The target is a DUF2097 domain-containing protein from Methanobacteriaceae, with the sequence: MEKILKMDCDEAISYVKDNVNDYDYLELSYNRVFTPGEVISVETDHLKGKDVCNVMIQVKGDTVRNTILIDLEEVKDDLIEMRHVPKDKEEGILIEIERCEI

The starting design is an 85-residue helical minibinder: NEKELLKKAKKIAVKMYLAAEKEGDEEGMETSVKAVLAIRKYHKTGDKAADELFNAFENLYYMMESYGLTDDELEETYNKIKALR

The two are predicted to dock like this:
């Protein structure tokens, strides 16, 4: 049975920082973009006074050309949904994201 | 320790990816992704992947050098990865 969590955009970024690891499956829905795939990196940083949450996702297979890096802090106002399936799990966690008003 | 080394290496690879993306440099982006993949393979399989990791990180190192992005952290990380072989 898939779990459903509801949270705002800042909480969603915290969820990724705390719970999403290498080898996990992640689907990101933002600004009419759907990015499904295997997580190969989650890297956080504080750069030039701004928080960064870089998620690198391999969209299809192990091909270098189908790899995308997304800064979740940059797109956080456009995030509407995530689906996270931890490695070695069949059931996912659906995360419904309430619009953030910056 | 080894986990800290691999974490630093991955951050360096992401840094190179971002610099290459800014310039529209597809080769630099691909070099960076290959380094990330080699790091995760080494983390999973250990010494069997040490040569592959070094080769991928050496390519990353040369790409970073061409961008003027070399610093003490990169040199230290490069030397430590070389020593894993």
């Amino acid at each position: 049975m898939e779990k459903i969590l509801k949270m705002d955009c800042d909480e969603a970024i915290s969820y990724v920082k705390d719970n999403v690891n290498d080898y996990d499956y992640l689907e990101l829905s933002y600004n009419r973009v759907f990015t499904p795939g295997e997580v190969i990196s989650v890297e956080t940083d504080h750069l030039k006074g701004k928080d960064v949450c870089n998620v690198m996702i391999q969209v299809k297979g192990d091909t270098v050309r189908n790899t995308i890096l997304i800064d979740l802090e940059e797109v956080k106002d456009d995030l509407i949904e995530m689906r996270h399936v931890p490695k070695d799990k069949e059931e996912g966690i659906l995360i419904e994201i309430e619009r953030c008003e910056i | 320790n080894e986990k800290e080394l691999l974490k630093k290496a991955k951050k360096i690879a992401v840094k190179m990816y971002l610099a290459a993306e800014k310039e529209g440099d597809e080769e630099g982006m691909e070099t960076s992704v290959k380094a990330v993949l080699a790091i995760r393979k080494y983390h999973k399989t250990g010494d069997k992947a040490a040569d592959e990791l070094f080769n991928a990180f050496e390519n990353l190192y040369y790409m970073m050098e061409s961008y003027g992005l070399t610093d003490d952290e990169l040199e230290e990380t490069y030397n430590k990865i070389k020593a894993l072989r």

The site lies mostly on the target's strands. It includes a hydrophobic patch of Ile40, Met56 and Leu69, the acidic residues Glu38, Glu43 and Asp45, and the aromatic Tyr23, while loops contribute Asp22, Val64 and Arg65. The binder meets this surface with its first two helices. Each variant below is made from the best design so far, called the parent, and compared with it. All structures and all gains, losses and ties are computational estimates, not measurements.

We begin with L18R, in the binder's first helix, where Leu18 only grazes the target's Asn54 and Leu69. In this binder, the edit is predicted to boost binding. Arg18 hydrogen-bonds to Asn54 and packs against Leu69, and the binder's Lys10 picks up a salt bridge to the target's Glu43. Arginine probably suits this spot because its long aliphatic stem can lie against a hydrophobic residue while its tip reaches a polar one. L18R is carried forward.

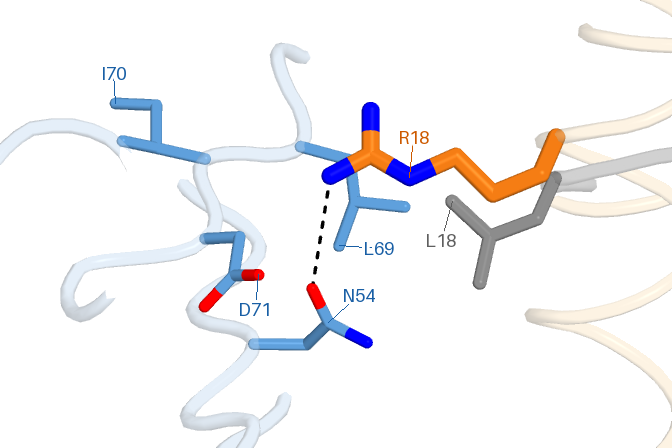
L18R beside the target's Asn54, Leu69, Ile70 and Asp71, with the old side chain in gray, the new one in orange and target residues in blue. Here and below, any dashes link polar atoms that lie close in one sampled model; the discussion ignores those that don't recur across predictions.

K10D reverses a charge in the same helix. The binder's Lys10 forms salt bridges with the target's Asp22 and Glu43, and also rests against Glu43. Predicted affinity for this variant is lower than for the parent. Asp10 makes a hydrogen bond to the target's Ser41, but both salt bridges are gone, and several other contacts shift. The likely cost is that a negative charge now sits near two acidic residues, which one hydrogen bond does not offset. Lys10 stays.

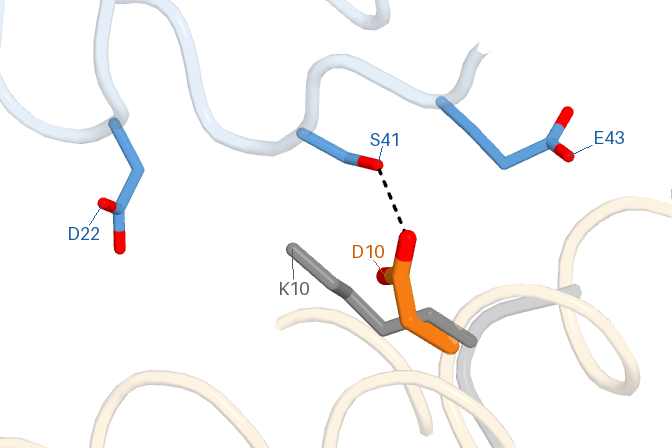
K10D with the target's Asp22, Ser41 and Glu43.

K41D reverses a charge in the second helix, where the binder's Lys41 has no steady contact with the target. The edit strengthens modelled binding. Asp41 only brushes the target's Tyr23, while the binder's Lys44 now packs on that ring. These contacts do not clearly explain the gain, though removing one positive charge from a run of basic residues may help the end of the helix settle. K41D joins L18R in the parent.

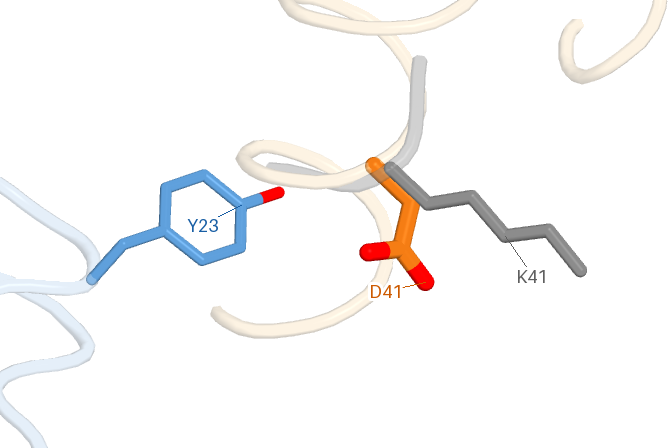
K41D with the target's Tyr23.

K44A shortens the binder lysine that now lies against the target's Tyr23. Relative to the parent, computed binding moves neither up nor down. Ala44 still packs on Tyr23, and the binder's Glu30 adds packing with the target's Arg65. A methyl group seems to be enough here, which suggests that the lysine's charge contributes little. The parent keeps Lys44.

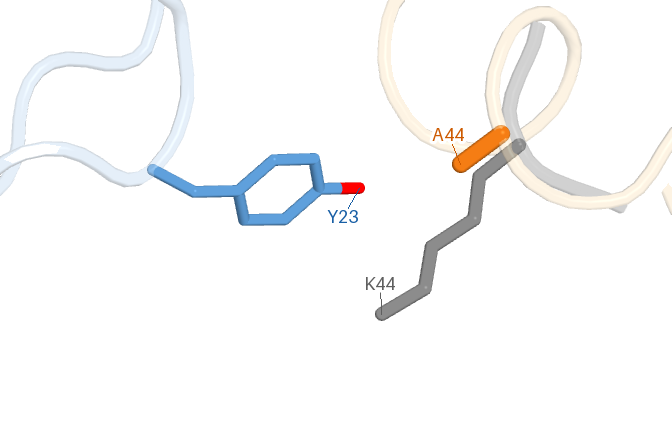
K44A with the target's Tyr23.

V36K alters the middle of the second helix, where the binder's Val36 packs on the target's Ile40 and Met56. With this edit in place, binding is predicted to be far weaker than for the parent. The variant has no reliable bound structure, so there are no new contacts to read. Plausibly, in these surroundings, the lysine disrupts hydrophobic packing without settling where its charge is compensated. The edit is not kept.

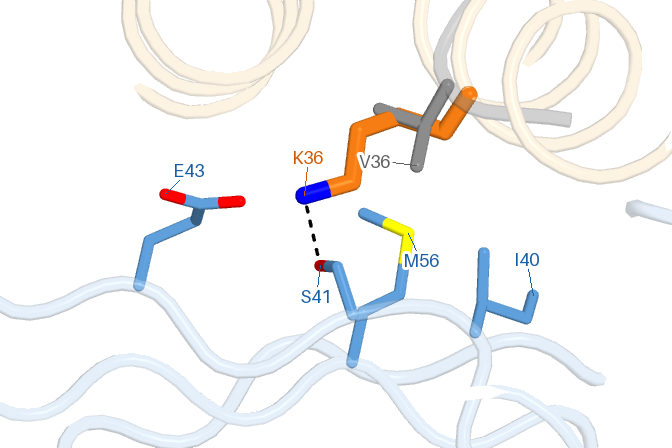
V36K with the target's Ile40, Ser41, Glu43 and Met56.

K44H puts a ring in place of the binder lysine that rests on the target's Tyr23. For predicted binding, the edit is inconsequential. His44 makes only glancing contact with Tyr23, and the binder's Lys10 loses its salt bridge to the target's Asp22. Neither interaction therefore looks essential, and the parent is unchanged.

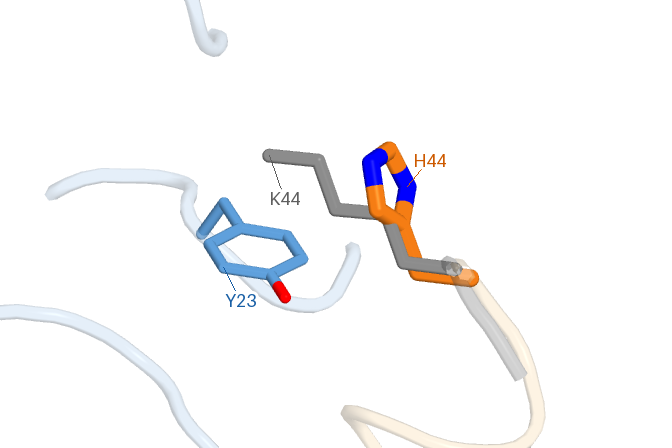
K44H with the target's Tyr23.

The next variant combines Y17F with V36K. In the first helix, the binder's Tyr17 packs on the target's Met56 and Leu69, while Val36 covers Ile40 and Met56. Together, the edits sharply reduce predicted binding. No dependable placement on the target emerges. Because V36K alone already does this, we cannot tell what losing the tyrosine hydroxyl costs, only that phenylalanine does not rescue the lysine. Neither edit is kept.

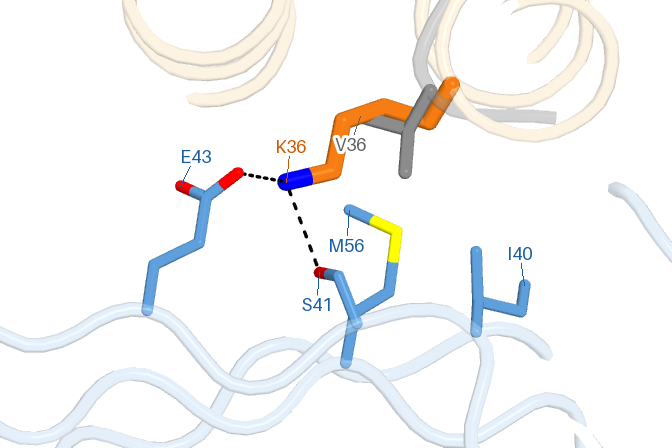
V36K, from the variant that also carries Y17F, with the target's Ile40, Ser41, Glu43 and Met56.

R40W and D41F place two aromatic residues side by side in the second helix. The binder's Arg40 packs on the target's Asp22, Tyr23 and Ile40, forms a salt bridge with Glu38 and hydrogen-bonds to the backbone of Val39. Its neighbour Asp41 only skims Tyr23. This variant's computed affinity is far lower than the parent's. The bound arrangement becomes uncertain. Losing arginine's polar contacts is a likely cause, but this pair alone cannot assign the blame, and both edits are dropped.

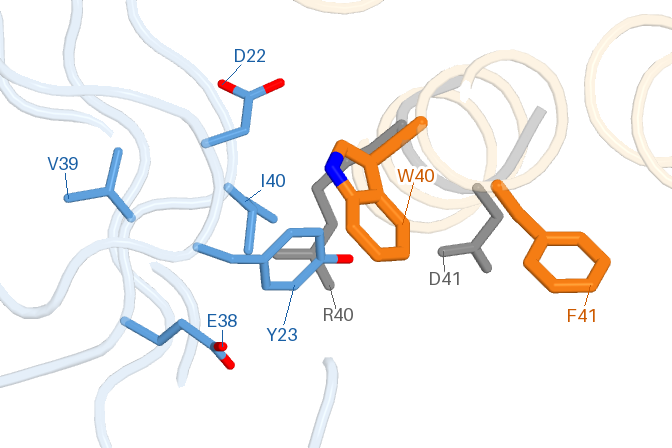
R40W and D41F with the target's Asp22, Tyr23, Glu38, Val39 and Ile40.

R40Y changes that binder arginine by itself, with its packing and its links to the target's Glu38 and Val39. The edit greatly weakens modelled binding. Again, no trustworthy complex results. Tyrosine can pack and donate a hydrogen bond, but it is neutral and cannot bend as arginine does. Both aromatic replacements are consistent with a site that needs a long, positively charged side chain. Arg40 stays.

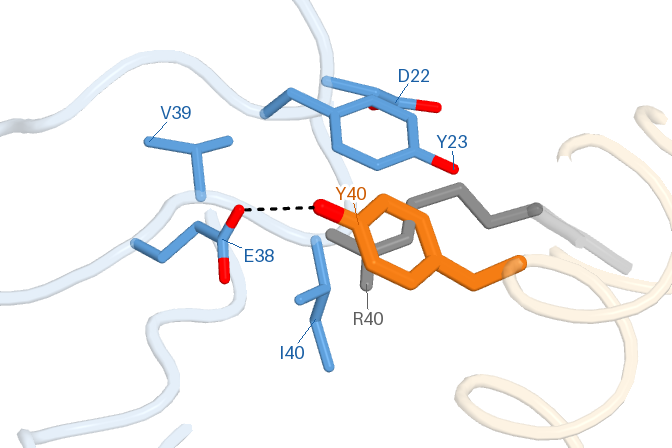
R40Y with the target's Asp22, Tyr23, Glu38, Val39 and Ile40.

K11D and Y17L come together in the first helix. The binder's Lys11 forms a salt bridge with the target's Asp45, and Tyr17 lies across Met56 and Leu69. Computed binding moves steeply downward from the parent. The variant cannot be placed on the target with confidence. Asp11 could repel Asp45, and leucine could cover the hydrophobic patch less well than a ring, but neither edit is tested alone. The parent keeps both original residues.

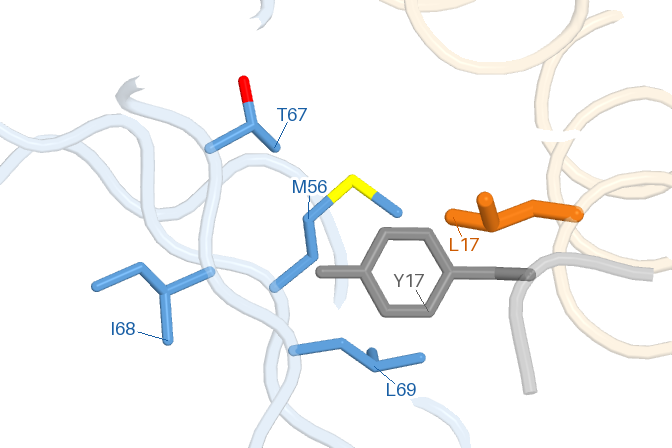
Y17L, from the variant that also carries K11D, with the target's Met56, Thr67, Ile68 and Leu69.

The next variant pairs V14N with V36K, replacing a valine in each contacting helix. The binder's Val14 packs on the target's Leu69, and Val36 on Ile40 and Met56. With both edits in place, binding is predicted to be far stronger than for the parent. Asn14 still packs on Leu69 and adds a hydrogen bond to the target's Glu43. Lys36 still packs on Met56, and now forms a salt bridge with the same Glu43 and a hydrogen bond to Ser41. The binder's Tyr17 and Arg18 both gain hydrogen bonds to the backbone of Leu69, while Lys10 loses its bridge to Asp22.

Recall that V36K fares very badly in both variants that retain Val14. A reasonable inference is that Asn14 makes the surroundings polar enough for the lysine, perhaps by holding Glu43 where it can meet the charge. V14N is never tested alone, so the gain belongs to the pair. Both edits enter the parent.

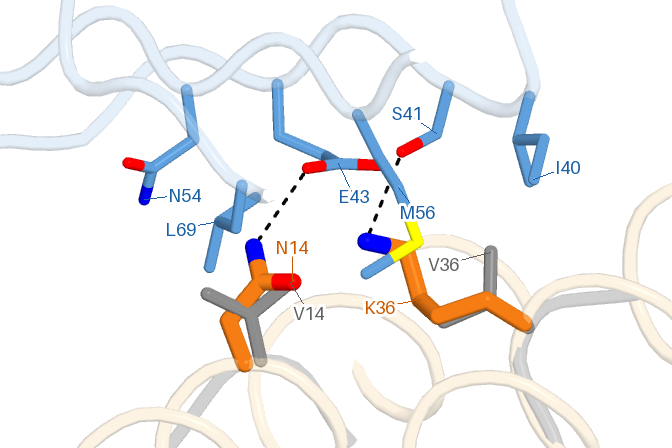
V36K and V14N with the target's Ile40, Ser41, Glu43, Asn54, Met56 and Leu69.

S66E is in the binder's third helix, where Ser66 has no lasting contact with the target. The edit makes no real difference to predicted binding. Glu66 finds no partner on the target either, so the added charge is probably too remote to matter. It is not kept.

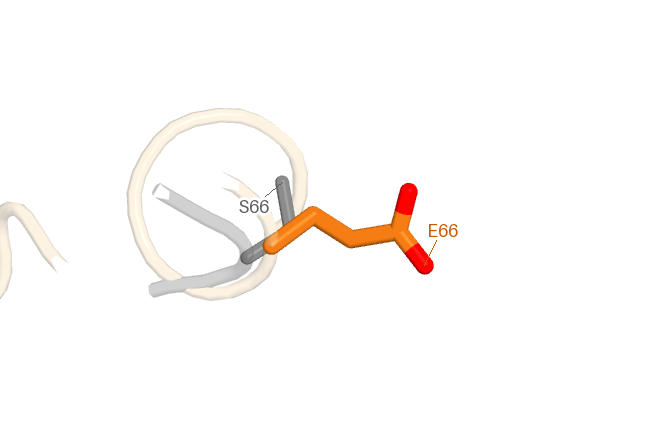
S66E, with no target residue close enough to be drawn.

K44A is now combined with D47K. The binder's Lys44 packs on the target's Tyr23, while Asp47, in a binder loop, has no steady contact. In this binder, the pair does not alter computed binding. Ala44 maintains the contact with Tyr23, and Lys47 stays clear of the target. With the interface apparently much as before, the parent stands.

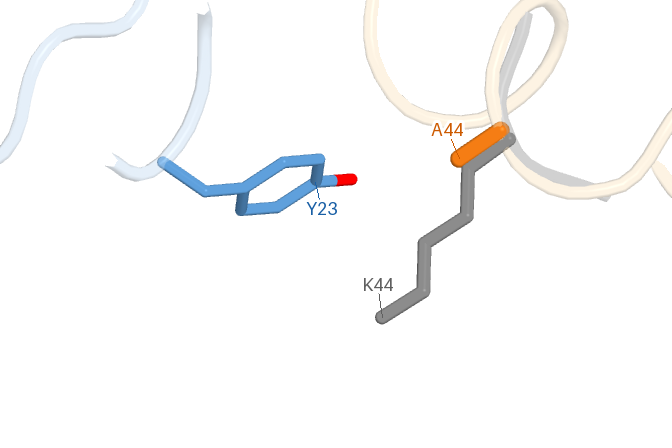
K44A, from the variant that also carries D47K, with the target's Tyr23.

G28A adds a methyl group in the second helix, where the binder's Gly28 makes no consistent contact with the target. The variant's predicted affinity is similar to the parent's. Ala28 also stays off the target. Alanine generally favors a helix more than glycine does, but any such benefit does not show here, and Gly28 remains.

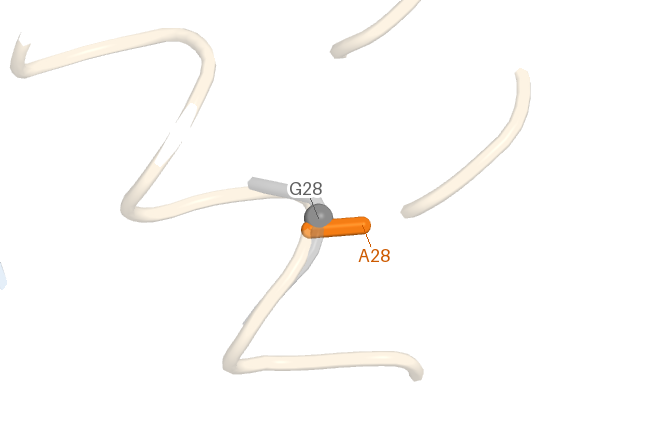
G28A, with no target residue close enough to be drawn.

L37I moves the branch point of a second-helix side chain that packs on the target's Ile40. The edit leaves modelled binding as it is. Ile37 packs on the same residue. Elsewhere, the binder's Asp41 gains a hydrogen bond to the target's Tyr23, and Lys11 loses its packing on Asp45. Either isomer seems to supply enough hydrophobic surface, and the parent keeps Leu37.

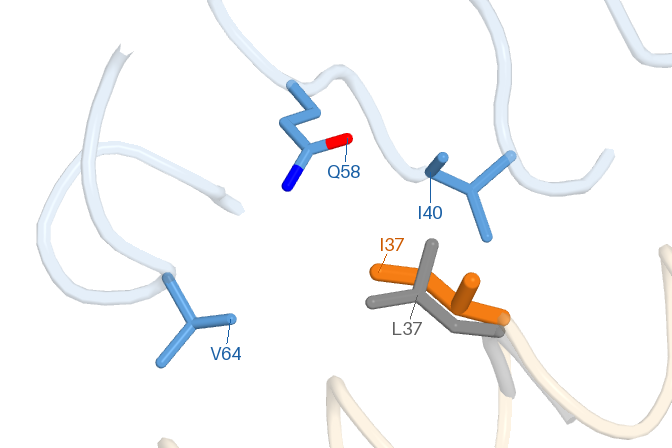
L37I with the target's Ile40, Gln58 and Val64.

K44A and K80A remove two binder lysines. Lys44 lies against the target's Tyr23, and Lys80, in the fourth helix, has no steady contact. Computed binding moves neither up nor down from the parent. Ala44 still reaches Tyr23 and Ala80 makes no target contact, suggesting that neither charge is needed. The pair is not carried forward.

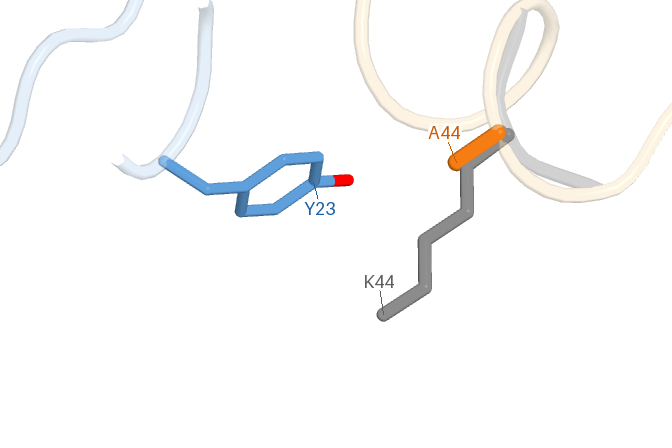
K44A, from the variant that also carries K80A, with the target's Tyr23.

K44A is next made alone in the current parent, where the binder's Lys44 packs on the target's Tyr23. With it in place, predicted binding is about the same. Alanine again preserves the packing, so this position appears as tolerant as it is before the two valines are replaced. Lys44 stays.

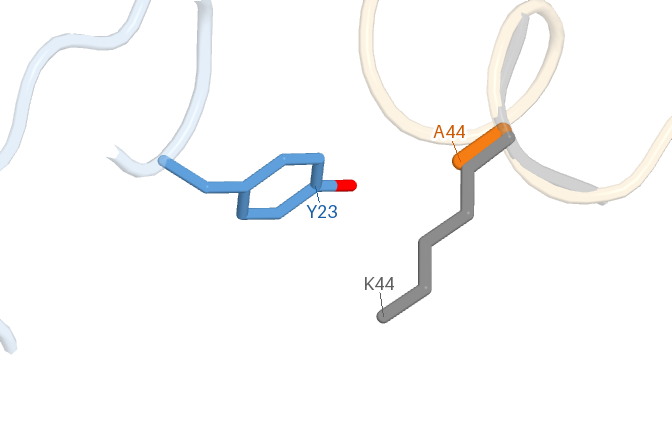
K44A with the target's Tyr23.

K80A is also made alone, at the fourth-helix lysine that has no regular contact with the target. For modelled binding, it is inconsequential. Ala80 stays away from the interface. The binder's Asp41 gains a hydrogen bond to the target's Tyr23, but as with L37I, that bond comes with no evident benefit. The parent is unchanged.

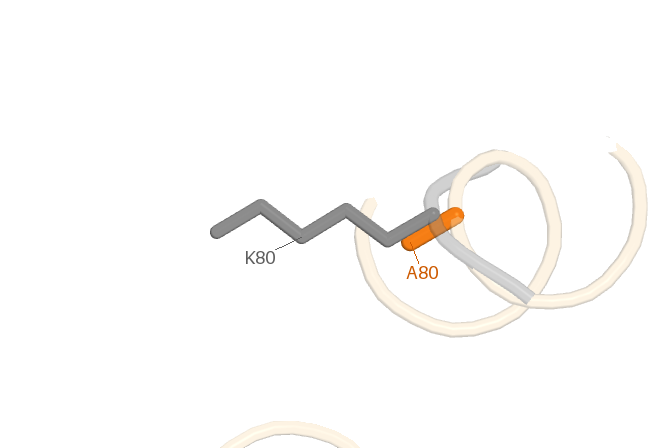
K80A, with no target residue close enough to be drawn.

The best design overall carries V14N, L18R, V36K and K41D. It is predicted to bind far better than the starting design, and its interface is modelled with confidence. Its sequence is: NEKELLKKAKKIANKMYRAAEKEGDEEGMETSVKAKLAIRDYHKTGDKAADELFNAFENLYYMMESYGLTDDELEETYNKIKALR

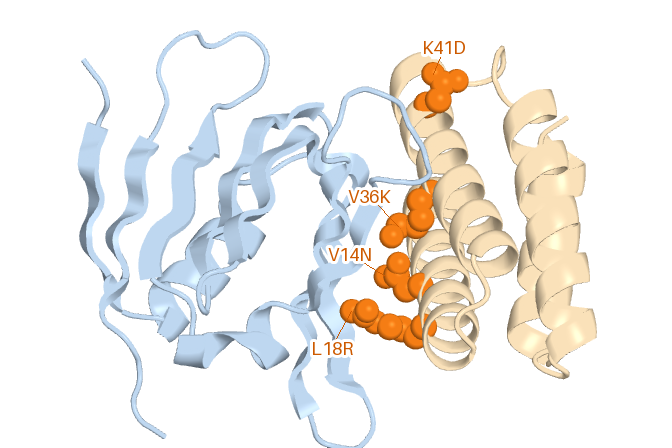
The whole final complex, with the target in pale blue, the binder in pale orange and the side chains that differ from the start as orange spheres.

For this target, the predictions favor a hydrophobic centre with polar side chains placed precisely around it. The binder's Tyr17, Val33 and Leu37 cover the target's Met56, Leu69, Val64, Thr67 and Ile40, with isoleucine serving equally well at binder position 37. At the loop, the binder's Lys34 packs on Val64 and Glu30 pairs with Arg65, although positions 30, 33 and 34 are never varied.

Along the target's acidic residues, the predictions favor long, basic side chains: the binder's Arg40 toward Glu38 and the Val39 backbone, Lys11 toward Asp45, and Lys36 toward Glu43 and Ser41. Lys36 is favored only in company with Asn14, which shares Glu43 with it. Arginine at binder position 18 adds packing and a backbone hydrogen bond at Leu69, and aspartate is preferred to lysine at 41 for less clear reasons. Binder position 44 accepts lysine, alanine or histidine, and the edits at 28, 47, 66 and 80 offer no computed gain.

The changes to avoid, by these predictions, are an aromatic residue at binder position 40, aspartate at 10, lysine at 36 while valine remains at 14, and the combination of aspartate at 11 with leucine at 17.